Shaping a nanobody against a bacterial glutaredoxin

A protein surface rich in amides poses a chemical problem: its polar groups already bond well to water, and a binder must replace the hydrogen bonds that it displaces. The target here, a glutaredoxin from Gammaproteobacteria, presents such a run of glutamine and asparagine where a helix gives way to a loop and then a strand. Charged and hydrophobic side chains lie alongside.

Target sequence: MTFMKRVVLYSMSHCPHCDAAKKYLSQQNIQFRLVNVKTAAGQKEFSKSGYRGVPILKVGDQFINGFSIKEFNKLYQL

Starting nanobody sequence: QVQLQESGGGLVQAGGSLRLSCAASGTISDNSILGWYRQAPGKEREFVATINNDGRPRYADSVKGRFTISRDNAKNTVYLQMNSLKPEDTAVYYCAVGNQYDVDYNYWGQGTQVTVSS

Predicted complex (target, then binder):
């Protein structure tokens, strides 16, 4: 069990909203897998999601377009 | 591979205190997150508290101000000091260890029963 739900953060460098998401997840001690969409593997995974921009969070089976603390906490059940 | 052993559970009257301990065997990573979860009968397992490798805690709203998580890195042990206990704190308490960046790194203890009588 992965501290309730699995979290994936799709990100890239030079992305202030991505940095904000990373900071929040780390500050809350929330386990997450970081995917860099600029790598070959990251780009391939991200393209399957159907989303066009970062950050995108996957919380369990659900996605958040962009980073919203309120929406994340609702899906992660904080 | 990590094995977790909880201790310190028991029966206590409301308003009382208990301290849970969880000793981890094996090597724990530098990005570790240790935590406590609980499960009451008929309810889903719920978050109680976590602490990262640097000692930064996080608490569920229901326990803030009453519970304190701490860790002793030299002993690979995490503690939960539970004060001002209420009957609604009655549950099996599970120790867990995870890694900040590896969502597949998760180990759980067998649980320890905490029972708070009114």

Numbering is sequential along each chain and follows no antibody scheme. All structures and binding effects described here are computed, and none has been measured at the bench.

In the starting model, the binder's CDR2 loop meets target residues Ser26 to Asn29, while its CDR3 loop runs along target Ile30 to Phe32 and reaches target Arg6. Framework residues rest against the target's N-terminus. Each trial edits the reference, meaning the best design so far, and is judged against it.

1. T50M replaces a CDR2 threonine that hydrogen-bonds to target Asn29. The variant scores far below the reference and is set aside. No reliable bound arrangement emerges, so the contacts of the methionine are unknown. A longer side chain without a hydroxyl probably gives up the bond and crowds the target loop.

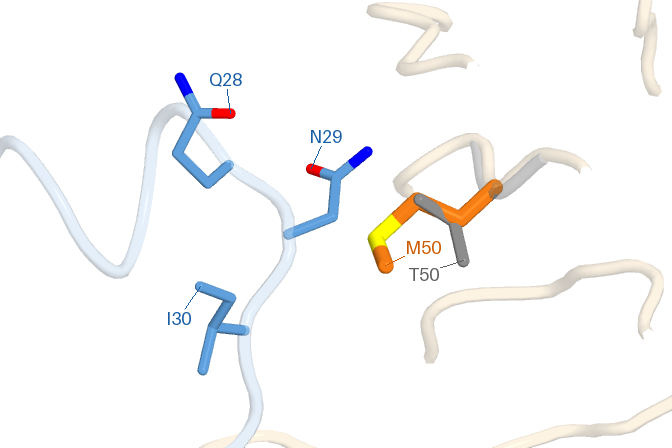
T50M is laid onto the reference pose near target Gln28, Asn29 and Ile30, with the old side chain gray, the new one orange and target residues blue. Only one of the repeated predictions is pictured each time, with dashes for its possible hydrogen bonds; the text goes by what most predictions agree on, which may be fewer bonds.

2. S32N + Y105E changes a CDR1 serine with no lasting target contact and a CDR3 tyrosine whose backbone bonds to target Gln31. Predicted binding is improved, and both edits enter the reference. Binder Asn32 still makes no steady contact, Glu105 keeps the backbone bond, and neighboring binder Asn106 gains a hydrogen bond to target Gln31. CDR3 may settle more favorably against that amide, but neither edit can be credited alone.

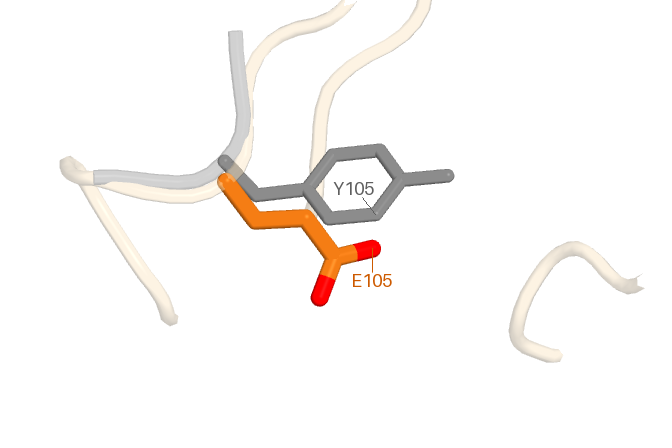
Y105E is shown, with no target residue near enough to be drawn.

3. G98F puts an aromatic ring on a CDR3 glycine that only grazes target Gln31. This design scores below the reference, so glycine stays. The ring lies against target Met4, but binder Arg56 loses a hydrogen bond to target Asn29. Making room for the ring may shift the binder enough to outweigh the added hydrophobic contact.

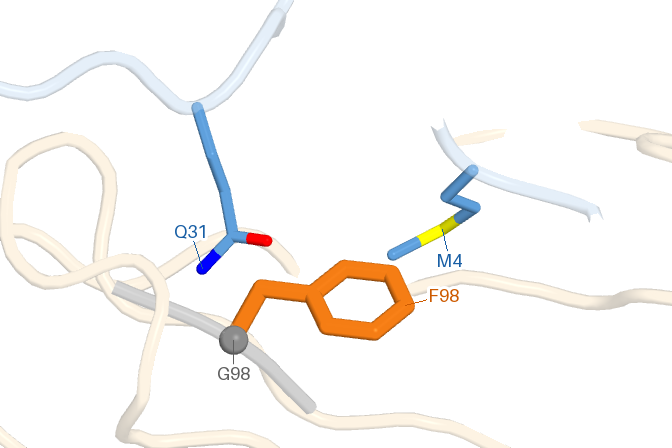
G98F is shown with target Met4 and Gln31.

4. V103P replaces a CDR3 valine that rests against target Gln31 and Phe32. The variant scores above the reference and takes its place. Proline keeps those contacts and also reaches target Arg6 and Arg33. Its ring restricts backbone rotation, which plausibly holds CDR3 in a shape that suits the start of the target strand.

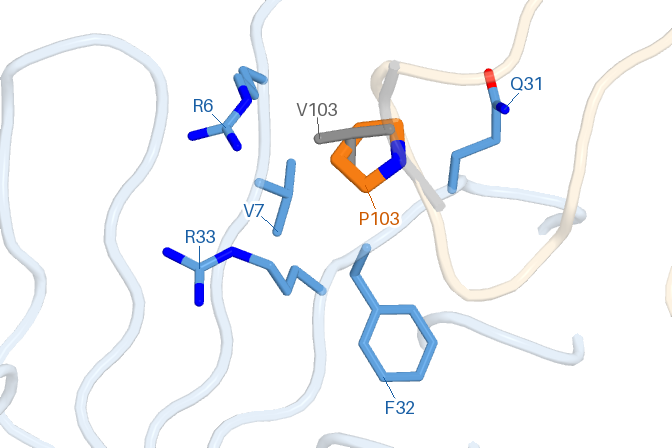
V103P appears beside target Arg6, Gln31, Phe32 and Arg33.

5. N52L + E105L substitutes leucine for a CDR2 asparagine that brushes target Asn29 and for the glutamate whose backbone bonds to target Gln31. Predicted binding is greatly reduced, and neither edit is kept. The complex cannot be modelled with confidence. Leucine may be a poor neighbor for these amides, since its side chain offers no hydrogen bond, though either edit could be responsible.

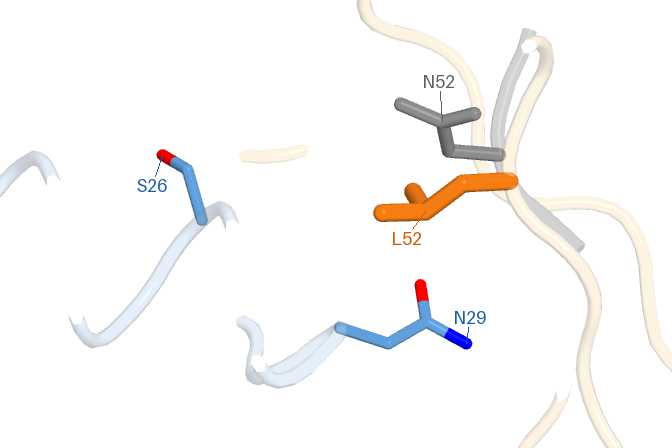
N52L is shown with target Ser26 and Asn29.

6. N106S shortens the CDR3 asparagine that hydrogen-bonds to target Gln31. The result scores below the reference, which retains asparagine. Serine makes only glancing contact with that glutamine, and the bond is gone. Polarity alone seems insufficient here, because the side chain must also reach its partner.

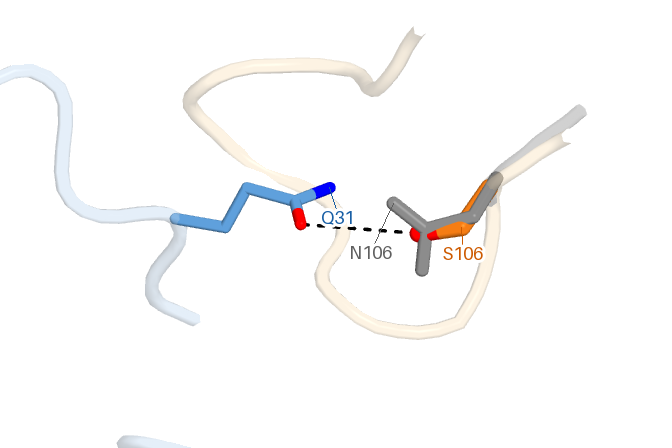
N106S appears next to target Gln31.

7. R56Y replaces a CDR2 arginine that lies against target Gln27, bonds to the backbone of target Ser26 and Gln27, and engages target Asn29 through both side chain and backbone. Predicted binding is improved, making this the new reference. Tyrosine keeps the packing and the backbone bond to target Asn29, and now hydrogen-bonds to the side chain of target Gln27. Binder Asn52 gains a bond to the backbone of target Ser26, and the backbone of binder Thr50 gains one to target Asn29. Farther away, binder Tyr37 trades target Met4 for Met1, and binder Glu105 loses its bond to target Gln31. A rigid ring tipped with a hydroxyl may seat CDR2 against the helix end better than a flexible arginine does.

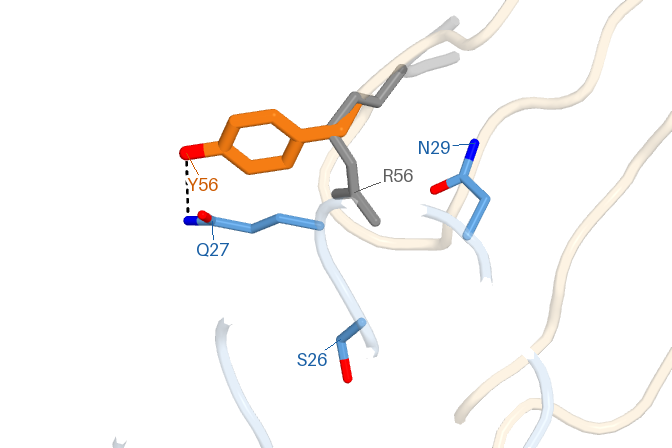
R56Y is shown with target Ser26, Gln27 and Asn29.

8. Y56N + R58Y changes that tyrosine, the partner of target Gln27, along with a CDR2 arginine that bonds to target Gln28 and lies against both it and Asn29. The pair scores far below the reference and is dropped. Binder Asn56 retains only the backbone bond to target Asn29, while Tyr58 scarcely meets the arginine's former partners. The loss of side-chain contacts at the helix end is the likely cause, although the share of each edit is unknown.

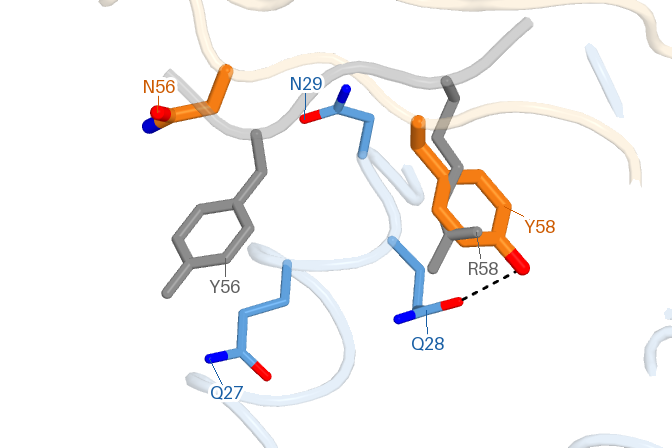
Y56N + R58Y appears with target Gln27, Gln28 and Asn29.

9. G98W places tryptophan at the CDR3 glycine, which now lightly touches target Met1 and Gln31. Predicted binding is sharply reduced, and glycine remains. No dependable pose is found. Taken with the phenylalanine of trial 3, this suggests that the position has little room for a ring, or that the loop needs the backbone freedom of glycine.

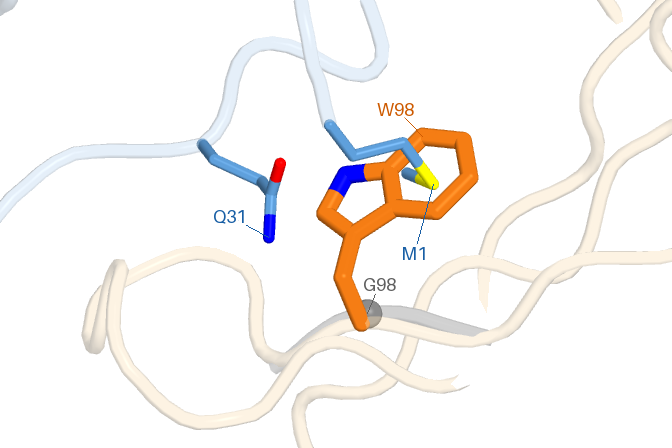
G98W is laid onto the reference pose near target Met1 and Gln31.

10. N99D turns an amide into a carboxylate at a CDR3 residue whose backbone bonds to target Gln31. The variant scores far below the reference and is discarded. That bond survives, while contact with target Asn29 grows at binder Asn52 and disappears at binder Arg58. These changes do not readily explain so large a drop. One possibility is that the new charge is unfavorable in a loop already carrying Asp102, Asp104 and Glu105.

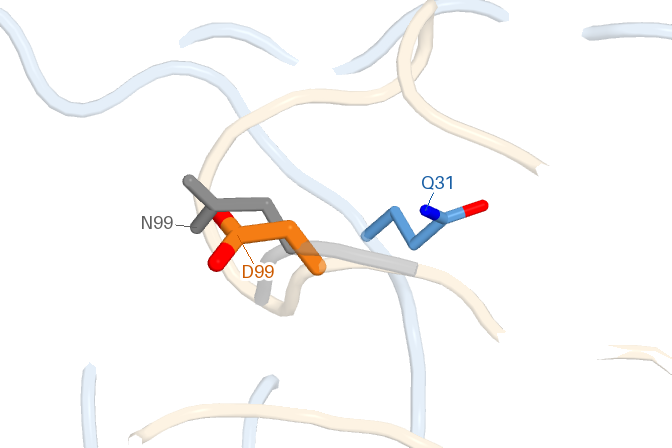
N99D is shown beside target Gln31.

11. Y56R + Y101L restores arginine in place of the tyrosine bonded to target Gln27, and replaces a CDR3 tyrosine that lies against target Lys22, Phe32 and Leu34. Predicted binding is much reduced, so both tyrosines stay. Arginine lacks the bond to target Gln27, and of the other three residues leucine reaches only Phe32. The bonds gained by binder Thr50 and Asn52 in trial 7 vanish, though binder Arg45 and Trp108 now touch target Phe3. Undoing trial 7 probably explains part of the loss, and the smaller surface of leucine may add to it.

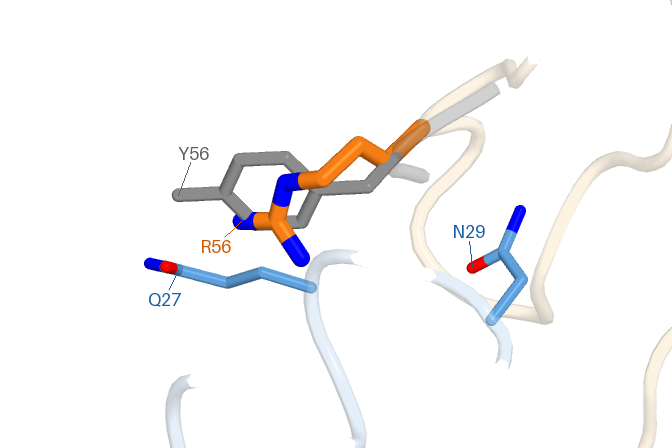
Y56R appears with target Gln27 and Asn29.

12. P57A + D104S changes a CDR2 proline that skims target Asn29 and a CDR3 aspartate that forms a salt bridge with target Arg6. This variant scores far below the reference and is not kept. Alanine remains marginal to the interface, serine has no stable partner, and binder Arg58 loses its bond to target Gln28 and its packing against Asn29, which binder Asn52 now engages. The missing charge pair is a plausible cause, but its effect cannot be separated from that of removing proline.

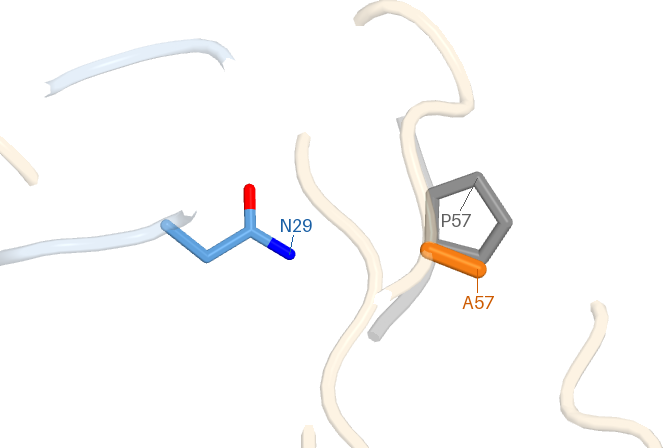
P57A is shown near target Asn29.

13. N106V replaces the asparagine that bonds to target Gln31 and by now also rests against target Met1. Predicted binding is greatly reduced, leaving the reference as it is. Valine hardly reaches the glutamine. In CDR2, Arg58 loses its bond to target Gln28 as Asn52 engages target Asn29. Both serine and valine forfeit the bond to target Gln31, which suggests that this position needs the reach and polarity of an amide together.

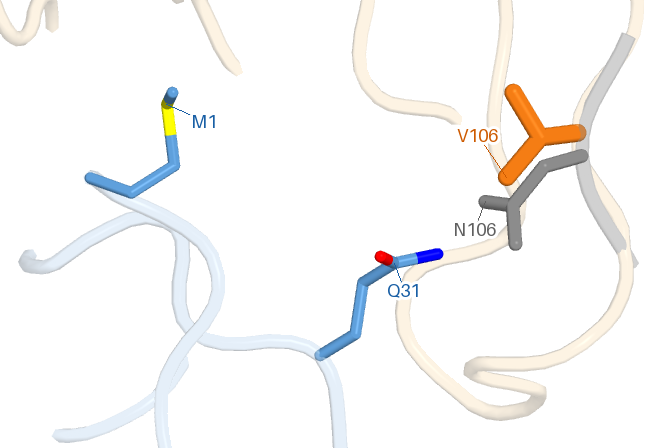
N106V appears with target Met1 and Gln31.

14. P57L changes only the CDR2 proline at the fringe of target Asn29. The design scores below the reference, and proline is retained. Leucine adds no real contact, and binder Arg58 and Asn52 change their contacts just as in trial 12. Proline may therefore act indirectly, stiffening the backbone that aims the adjacent arginine.

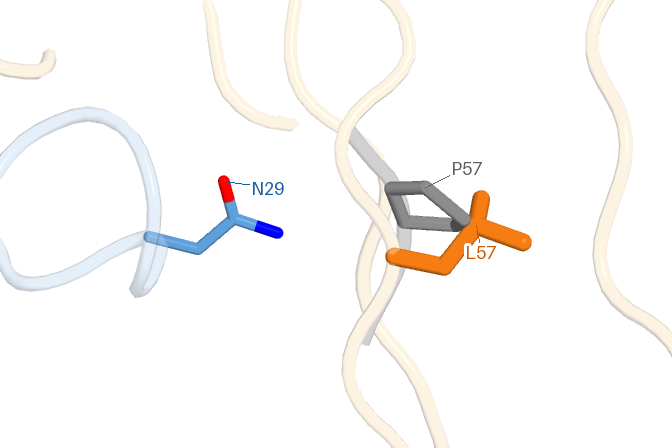
P57L is shown beside target Asn29.

15. I33Q puts an amide in place of a CDR1 isoleucine that sits against target Asn29. Predicted binding is strongly reduced, and the edit is dropped. Glutamine keeps that contact and adds a bond to the same residue's backbone. However, binder Arg58 no longer packs against target Gln28, and binder Asp102 and Pro103 lose their hold on target Gln31. The new hydrogen bond appears to come at the expense of the surrounding fit.

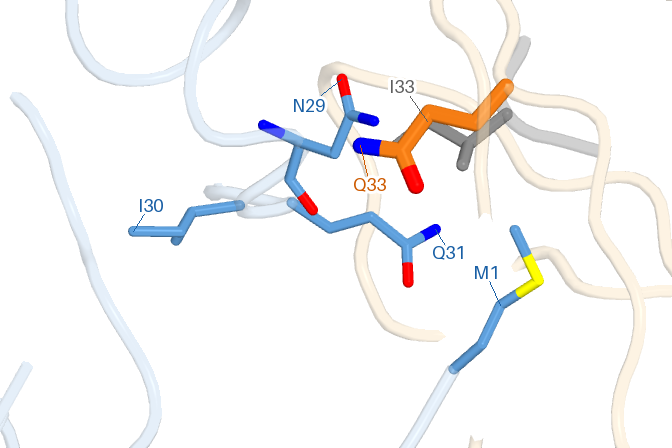
I33Q appears with target Met1, Asn29, Ile30 and Gln31.

16. I33M exchanges the same isoleucine, against target Asn29, for a longer hydrophobic side chain. The variant scores far below the reference, so isoleucine stays. Methionine touches target Asn29 and Gln31, while binder Pro103 loses contact with the latter. Since glutamine and methionine differ in polarity but are both long and flexible, the compact, branched shape of isoleucine is probably what matters.

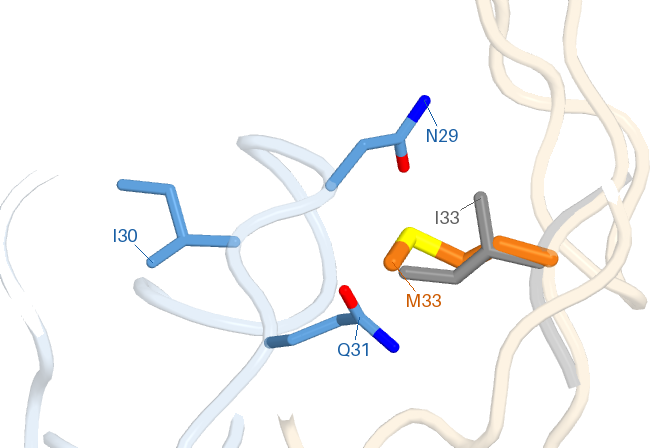
I33M is shown with target Asn29, Ile30 and Gln31.

17. Q100Y replaces a CDR3 glutamine that nestles against target Ser26 and Phe32, bonds to the backbone of target Ile30, and pairs backbone to backbone with target Phe32. Predicted binding is greatly reduced, and glutamine is kept. The variant has no trustworthy bound pose. A bulky ring probably cannot fit where the slender amide reaches in to the target backbone.

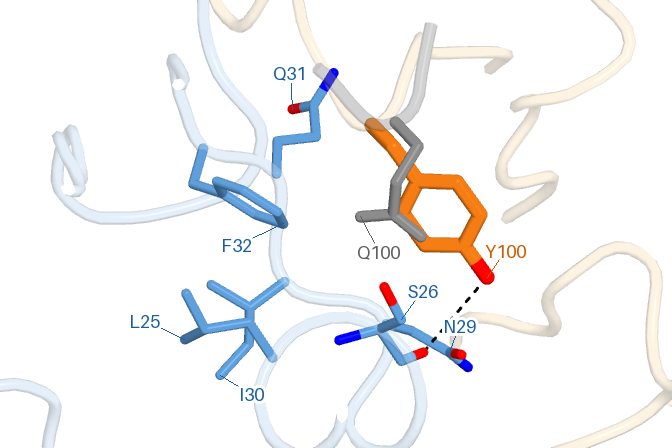
Q100Y appears among target Leu25, Ser26, Asn29, Ile30, Gln31 and Phe32.

The best design overall is the reference established in trial 7, carrying S32N + R56Y + V103P + Y105E. It scores far above the starting nanobody, and its interface is predicted with confidence.

Final sequence: QVQLQESGGGLVQAGGSLRLSCAASGTISDNNILGWYRQAPGKEREFVATINNDGYPRYADSVKGRFTISRDNAKNTVYLQMNSLKPEDTAVYYCAVGNQYDPDENYWGQGTQVTVSS

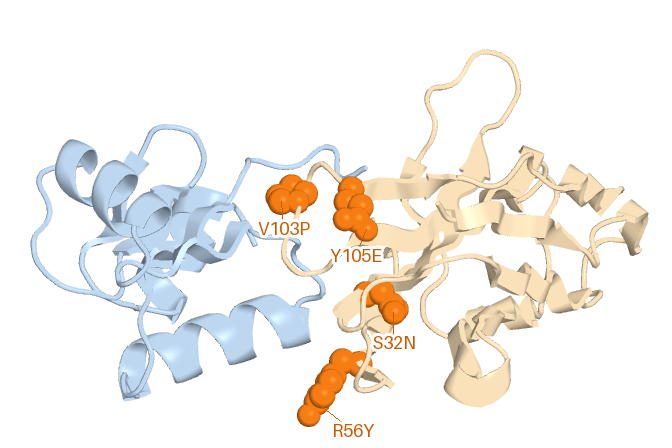
The whole final complex is shown with the target pale blue, the binder pale orange and the side chains that differ from the start as orange spheres.

Against this target, the predictions favor a binder that follows target Ser26 to Phe32 closely, with hydrogen-bonding groups of suitable reach. At the helix end, they prefer binder Tyr56 against target Gln27, with Arg58 meeting target Gln28 and Pro57 likely supporting it. Binder Asn52 bonds to the backbone of target Ser26, while target Asn29 is best served by compact neighbors, the hydroxyl-bearing Thr50 and the branched Ile33.

In CDR3, the favored design uses the amides of Gln100 and Asn106 to reach the backbone of target Ile30 and the side chain of target Gln31, respectively. The aromatic Tyr101 and rigid Pro103 cover target Phe32, and the acidic Asp104 pairs with target Arg6, although binder positions 52, 58, 101 and 104 are tested only in combined edits. The predictions disfavor large rings at binder positions 98 and 100, long flexible side chains at 33 and 50, a negative charge at 99 and loss of the amide at 106. They also argue against adding a contact that disturbs those already in place.